Substitutions in a nanobody against a Lactobacillaceae FMN reductase-like protein

The target was the NADPH-dependent FMN reductase-like domain-containing protein from Lactobacillaceae.

Target sequence: MKYLFINASANPGGTTANLAGQLLKGKDYETFNLADYHIYPLGQENTSNDQFNELCGQVRKADVLIIGTPVYWSSMSAYMKIMIDRMTNVMGENNPFSGKNLYLIIDGSAPQDTIPHVKHVWEHVSRRFNMNFKKTVTNV

Starting nanobody, numbered sequentially rather than by an antibody scheme: QVQLVETGGGLVQPGGSLRLSCAASGFTLGLFDFGWARQVPGKGLEWVSRIDTEGNTYYQDSVKGRFTISRDNAKSTVYLQMNSLKPEDTAVYYCAKLWNDDWGPEILWGQGTQVTVSS

Structure prediction before any mutation:
């Protein structure tokens, strides 16, 4: 199995990455830190330095996606939300997310409705992109 | 050091109750599923109960309605409430940390705690 950790934290070496390391202990995995790339919001992606295709390239190689976000202002990070919006660009025939197994890390739990909110978003995204949403995990 | 330590076993009369505790250390509890298994002397290990990261619970048929698994992630503890105990529940009970992914399950066992149901 080829594992890809997609890190939506502003801090690549932070708690979200630590949780992924604990979860994937003993497994080889690649890391894609969204904060290290230029991924522009939907509607602003028409620029020569946009790097969403680099993310898609890594997703295409993986069998399993571990996607982690800290809780920022009772929700997912803006990095995660921008990625989700940009997935619109790869709906259809050349969808790199299709068939992937998805594990969701939510780093934080306050307020308590944050976990089900972010989970619900990814349940919807998974249905639309033909992903296998396996599990949500958290640090609480 | 990653470890699981079971407590709460003992001698109890048929029809009685026990609450087992499994204290986890060295890792973040909320990342993993947990389970309880038991071993009767001279027999193999048998699954008893499981709780996943989302709180769903699963039970062997012989214990359904009598046993309840729960978890308290903030206290890093997993519990097994055992009610209406029968002599056939006599066993060493083990807590297990579980992760079921696309490579298959990984299991870490505790040391076990003895439960004896006897008049």
């Amino acid at each position: 199995m080829k594992y890809l950790f997609i890190n939506a934290s502003a801090n690549p070496g932070g708690t979200t990455a630590n949780l992924a390391g604990q979860l994937l202990k003993g497994k080889d995995y690649e890391t894609f830190n969204l904060a290290d790339y230029h991924i522009y919001p939907l509607g602003q992606e028409n620029t020569s330095n946009d790097q969403f295709n680099e993310l898609c390239g890594q997703v295409r190689k993986a069998d399993v996606l571990i996607i982690g976000t800290p809780v920022y202002w009772s929700s997912m990070s803006a990095y995660m939300k921008i990625m989700i919006d940009r997935m619109t660009n790869v709906m259809g025939e050349n969808n790199p997310f299709s068939g992937k197994n998805l594990y969701l890390i939510i780093d934080g739990s306050a307020p308590q409705d944050t976990i089900p909110h972010v989970k619900h978003v990814w349940e919807h995204v998974s249905r639309r992109f033909n992903m296998n949403f396996k599990k949500t995990v958290t640090n609480v | 050091q990653v470890q699981l330590v079971e407590t709460g076993g003992g001698l109890v009369q048929p029809g009685g109750s026990l609450r087992l505790s499994c204290a986890a250390s060295g890792f973040t509890l909320g990342l993993f599923d947990f389970g309880w298994a038991r071993q009767v002397p001279g027999k193999g290990l048998e699954w008893v109960s499981r709780i996943d990261t989302e709180g769903n619970t699963y039970y062997q048929d012989s214990v359904k309605g009598r046993f309840t698994i729960s978890r308290d992630n903030a206290k890093s503890t997993v519990y097994l409430q055992m009610n209406s105990l029968k002599p056939e529940d006599t066993a060493v009970y083990y807590c297990a940390k579980l992760w079921n992914d696309d490579w298959g399950p990984e299991i870490l066992w505790g040391q076990g705690t003895q439960v004896t149901v006897s008049s």

None of these binders was made or assayed; all structures and binding effects were predicted.

1. The first variant combined G30S in CDR1 with W103F in CDR3. Gly30 had grazed target Val137, Thr138 and Val140, while Trp103 lay against target Met1, Tyr3 and Lys27, hydrogen-bonding to Tyr3. The predicted interface was about as good as that of the starting design, which remained the baseline. Ser30 bonded to the target's Thr138 backbone, and Phe103 reached a hydrophobic patch including target Leu23, Leu24 and Ile66. Losses elsewhere, including binder Thr53's bond to the target's Thr136 backbone, may have offset these gains.

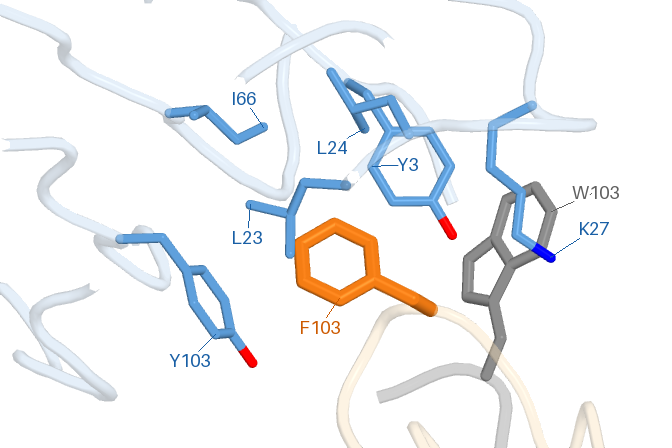
W103F near target Tyr3, Leu23, Leu24 and Ile66, with the old side chain gray, the new one orange and target residues blue. Dashes in these pictures mark polar contacts in a single prediction; the text counts only contacts that most of the models share.

2. F32M and D102K replaced Phe32, which touched target Leu23, and Asp102, which touched target Met1 and Val64 and hydrogen-bonded to Asn101. Introducing them sharply decreased predicted affinity. No reliable pose emerged, so the cause was uncertain, though lost aromatic packing and the charge reversal were both plausible.

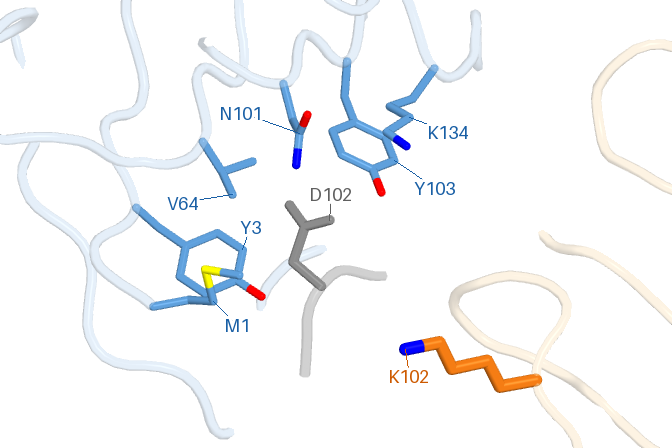
D102K beside target Met1, Val64, Asn101 and Lys134.

3. E54Q and W99V changed CDR2 and CDR3 together. Glu54 had formed a salt bridge with target Lys119 and bonded to the Thr136 backbone, while Trp99 covered target Leu23, Tyr103 and Lys135. This variant was predicted to engage the target far less tightly than the baseline. It could not be placed with confidence, perhaps because it lost both a charge pair and a broad ring.

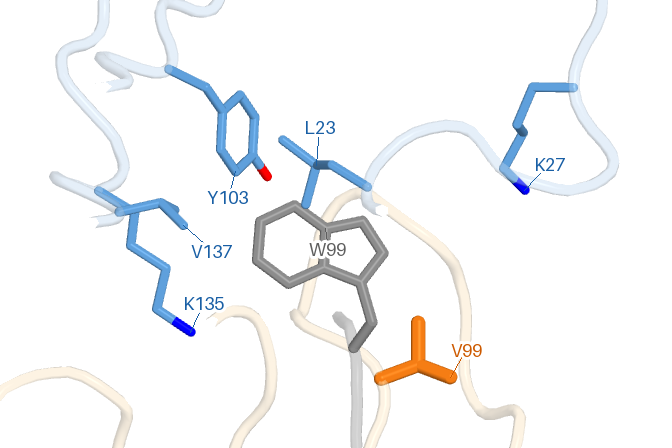
W99V near target Leu23, Tyr103 and Lys135.

4. G30A added a methyl group beside target Thr138, and D101S removed the carboxylate paired with target Lys27. All told, the variant was expected to bind far more weakly. With no dependable pose, a lost salt bridge could not be distinguished from a need for glycine's flexibility.

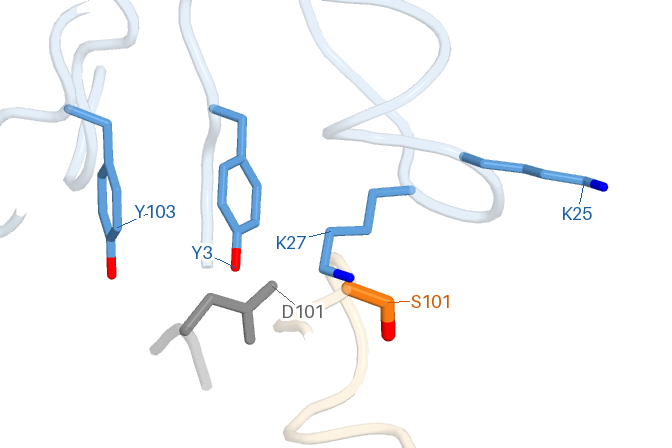
D101S near target Tyr3, Lys25 and Lys27.

5. L31I altered a leucine resting on target Leu19, Gln22 and Val137, while W103Y replaced the tryptophan bonded to target Tyr3. Built into the baseline, the pair greatly loosened modelled binding. No trustworthy contacts explained this, although isoleucine's branching near the backbone or tyrosine's polar hydroxyl might have fitted poorly.

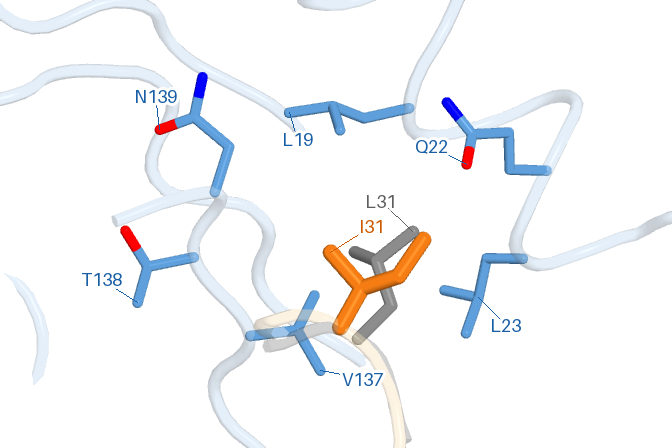
L31I among target Leu19, Gln22 and Val137.

6. N100D and W103F replaced Asn100, which only brushed target Tyr103, and Trp103, which lay against target Met1, Tyr3 and Lys27. The predicted interface was better, and this variant became the baseline. Asp100 hydrogen-bonded to target Tyr103 and formed a salt bridge with Lys135, while Phe103 settled against target Tyr3, Leu23, Leu24 and Tyr103. Binder Asp102 gained bonds to target Tyr3 and Tyr103. Together, these gains apparently outweighed reduced packing by binder Trp99 and the loss of binder Asp101's salt bridge.

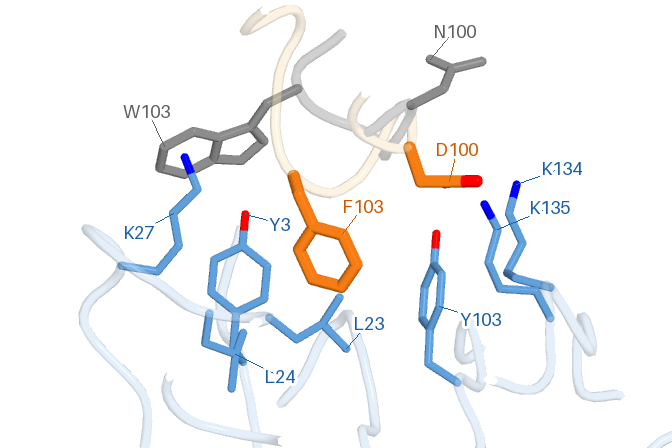
W103F and N100D with target Tyr3, Leu23, Leu24, Tyr103 and Lys135.

7. F27L changed a CDR1 residue in faint contact with target Gln22, and D102K replaced the aspartate now bonded to target Asn101 and Tyr103. Introducing both lowered computed affinity steeply, leaving no credible pose. Both D102K variants fared similarly, which suggested that a positive charge was unwelcome near target Lys134, although neither isolated it.

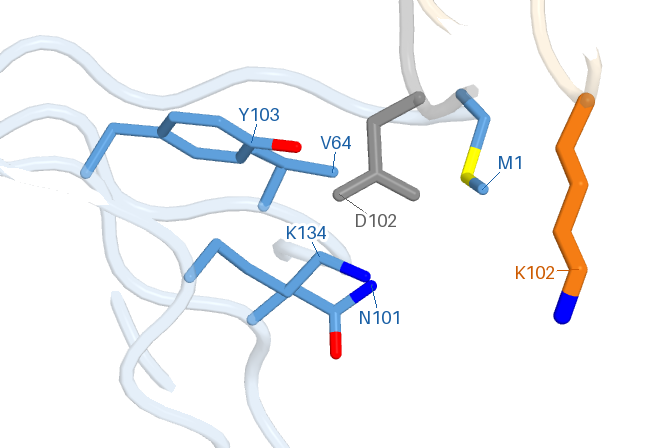
D102K near target Asn101, Tyr103 and Lys134.

8. L31W and F32Q replaced neighbours that together covered target Leu19, Gln22, Leu23 and Val137. The binder bearing them was predicted to hold the target much less tightly. Its placement was unresolved, but tryptophan may have crowded the helix, while polar glutamine offered little to target Leu23.

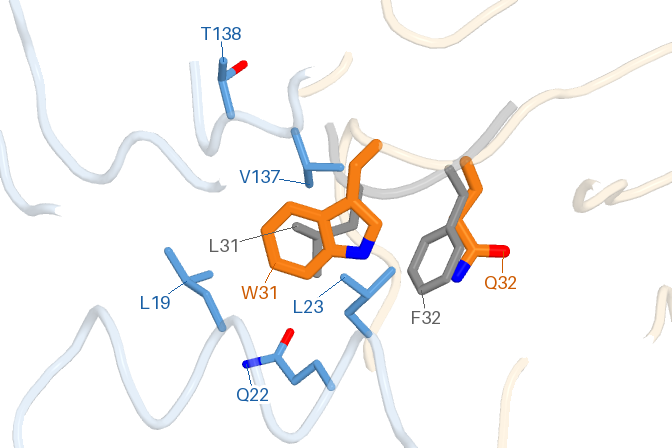
L31W and F32Q beside target Leu19, Gln22, Leu23 and Val137.

9. D52S changed a CDR2 residue with no lasting target contact, and D102M replaced the aspartate touching target Val64, Asn101 and Tyr103. Overall, the variant was predicted to bind more strongly, and both substitutions entered the baseline. Met102 lay against target Met1, Asn101 and Tyr103, giving up side-chain hydrogen bonds but keeping the backbone bond to Tyr3. Binder Glu54 also gained contact with target Thr136. A flexible nonpolar chain may have suited position 102, though D52S could have helped by adjusting CDR2.

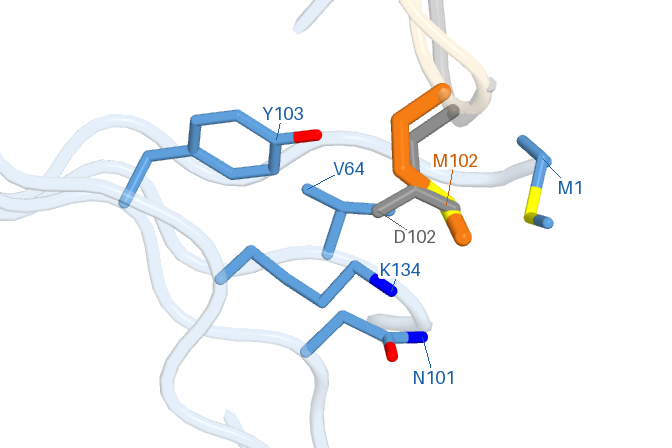
D102M among target Met1, Val64, Asn101 and Tyr103.

10. E54D shortened the glutamate that reached target Lys119 and Thr136, and M102D replaced the methionine against target Met1, Asn101 and Tyr103. Placed in the baseline, these substitutions loosened predicted binding. Asp102 recovered its earlier hydrogen bonds, but Asp54 scarcely reached the target. The same charge on a shorter arm seemed insufficient, although losing methionine may also have mattered.

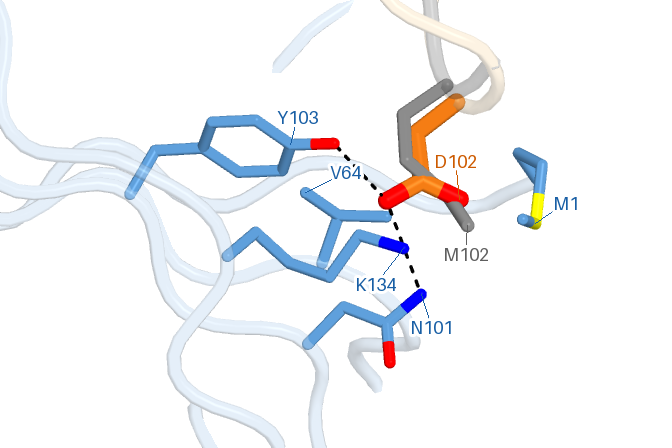
M102D near target Met1, Val64, Asn101 and Tyr103.

11. L31F and M102I exchanged hydrophobic residues at two sites: Leu31 had faced target Leu19, Gln22 and Val137, and Met102 target Met1, Asn101 and Tyr103. The computed interface was far worse than the baseline's, with no reliable pose. Shape probably mattered as well as hydrophobicity at one or both sites.

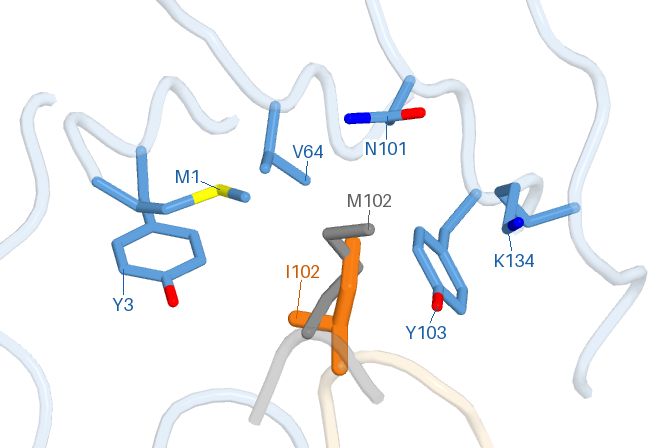
M102I beside target Met1, Tyr3, Asn101 and Tyr103.

12. F27L removed the ring skimming target Gln22, and D100Y replaced the aspartate engaging target Tyr103 and Lys135. Introducing them greatly reduced expected affinity, and the binding geometry was uncertain. Tyrosine could not have kept the salt bridge, but F27L, shared with variant 7, remained suspect too.

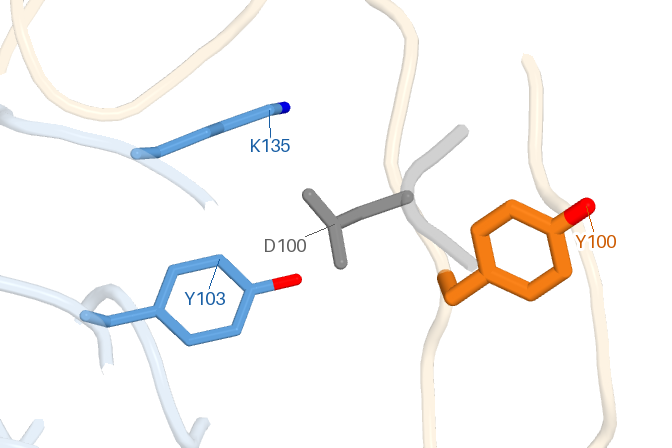
D100Y beside target Tyr103 and Lys135.

13. T53V and E54Q altered two residues bonded to the target's Thr136 backbone; Thr53 also touched target Val137, and Glu54 paired with target Lys119. This binder was modelled as engaging far less tightly than the baseline. Val53 kept the packing but lost the hydrogen bond, while Gln54 kept the backbone bond but lost the salt bridge. Since sizes hardly changed, the missing hydroxyl and charge were the likely causes.

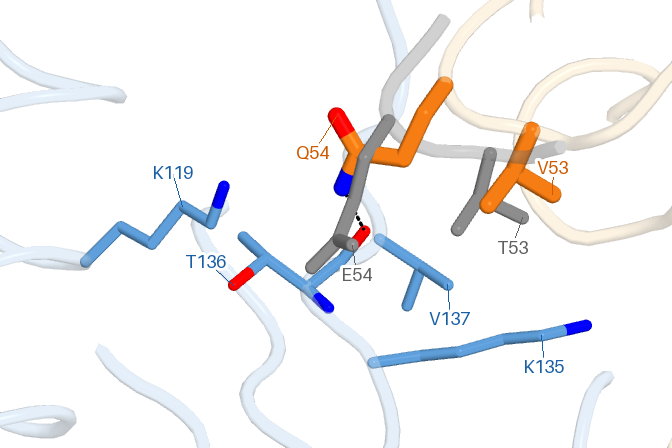
E54Q and T53V with target Lys119, Thr136 and Val137.

14. T28M and F32Y both lay in CDR1. Thr28 had touched target Leu19 and Asn139 and hydrogen-bonded to Gln22, while Phe32 met target Leu23. On balance, the variant was predicted to bind much more weakly. No firm pose showed why, but removing a bonded hydroxyl or adding one beside leucine could each have been costly.

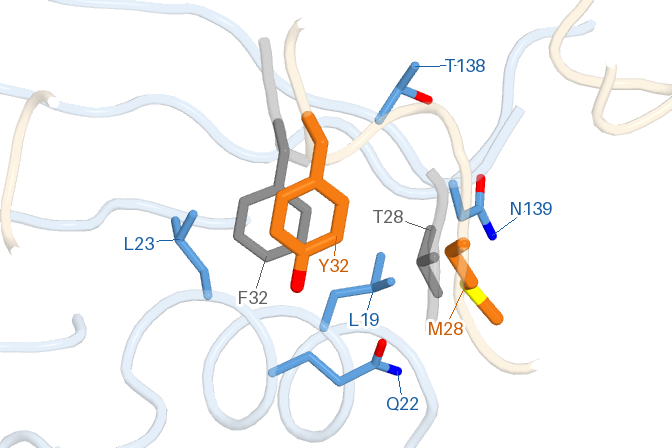
T28M and F32Y near target Leu19, Gln22, Leu23 and Asn139.

15. G30S replaced the glycine lightly touching target Val137 and Thr138, and M102D the methionine against target Met1, Asn101 and Tyr103. Engineered into the baseline, they greatly loosened computed binding. Ser30 bonded to the target's Thr138 backbone and Asp102 regained its former contacts, but binder Thr53 and Glu54 lost their bonds to target Thr136. Thr53 had lost the same bond in variant 1, suggesting that serine gained its contact at CDR2's expense.

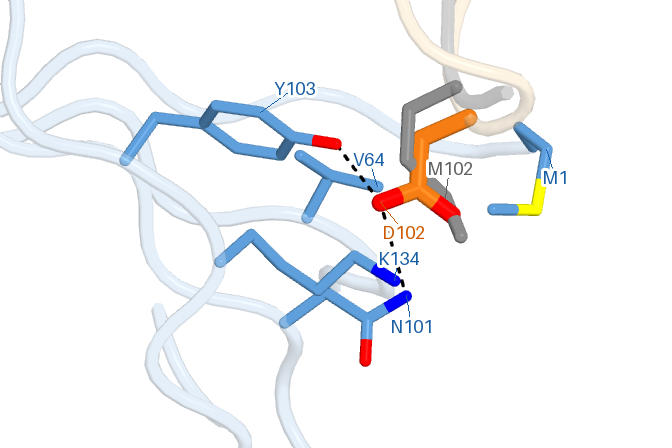
M102D among target Val64, Asn101, Tyr103 and Lys134.

16. T28H replaced the threonine bonded to target Gln22, and F103W enlarged the ring against target Tyr3, Leu23, Leu24 and Tyr103. The predicted interface was far poorer than the baseline's, and no convincing pose formed. Tryptophan had been accommodated in the starting design, which cast some suspicion on the bulkier residue at position 28 without isolating it.

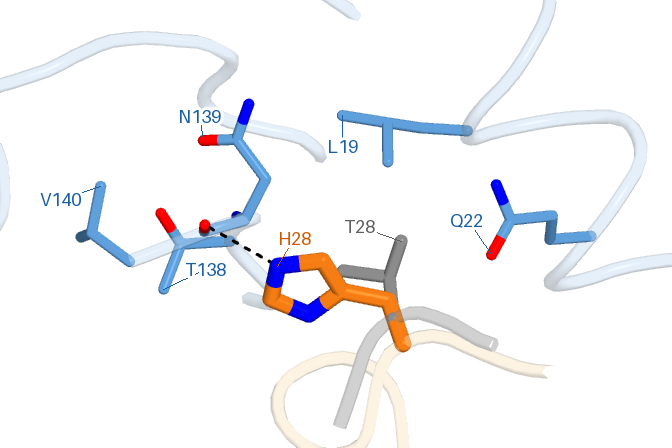
T28H near target Leu19, Gln22 and Asn139.

The best design was variant 9, carrying D52S, N100D, D102M and W103F. Its predicted binding was far better than the starting design's, with moderate confidence in the modelled interface.

Final sequence: QVQLVETGGGLVQPGGSLRLSCAASGFTLGLFDFGWARQVPGKGLEWVSRISTEGNTYYQDSVKGRFTISRDNAKSTVYLQMNSLKPEDTAVYYCAKLWDDMFGPEILWGQGTQVTVSS

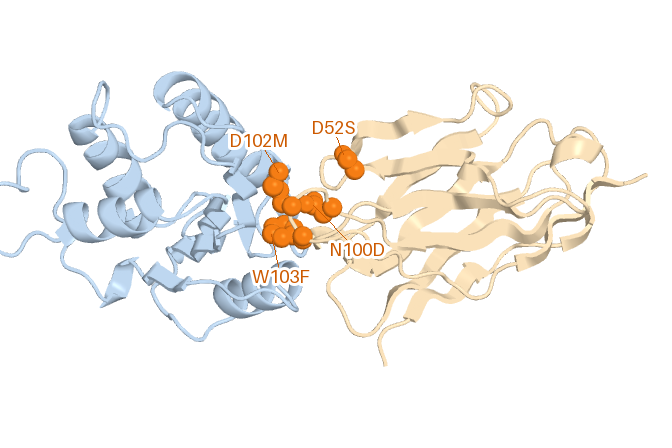
The final complex, with the target pale blue, the binder pale orange and side chains differing from the start as orange spheres.

The predictions favored a CDR3 with aspartate at 100 for target Lys135 and Tyr103, flexible methionine at 102 beside target Met1, and phenylalanine at 103 against target Leu23 and Leu24. In CDR2, they favored threonine at 53 for the target's Thr136 backbone and a glutamate at 54 long enough to reach target Lys119. In CDR1, binder Thr28, Leu31 and Phe32 carried the contact with the target helix, with glycine preferred at 30. Binder Asp33 and Asn73 engaged target Lys135 and Val140, respectively, but were never varied.

The predictions disfavored lysine at 102, a shorter or neutral residue at 54, bulkier residues at 28, and reshaping of 31 or 32. Because every variant carried two substitutions, each single-position preference remained an inference.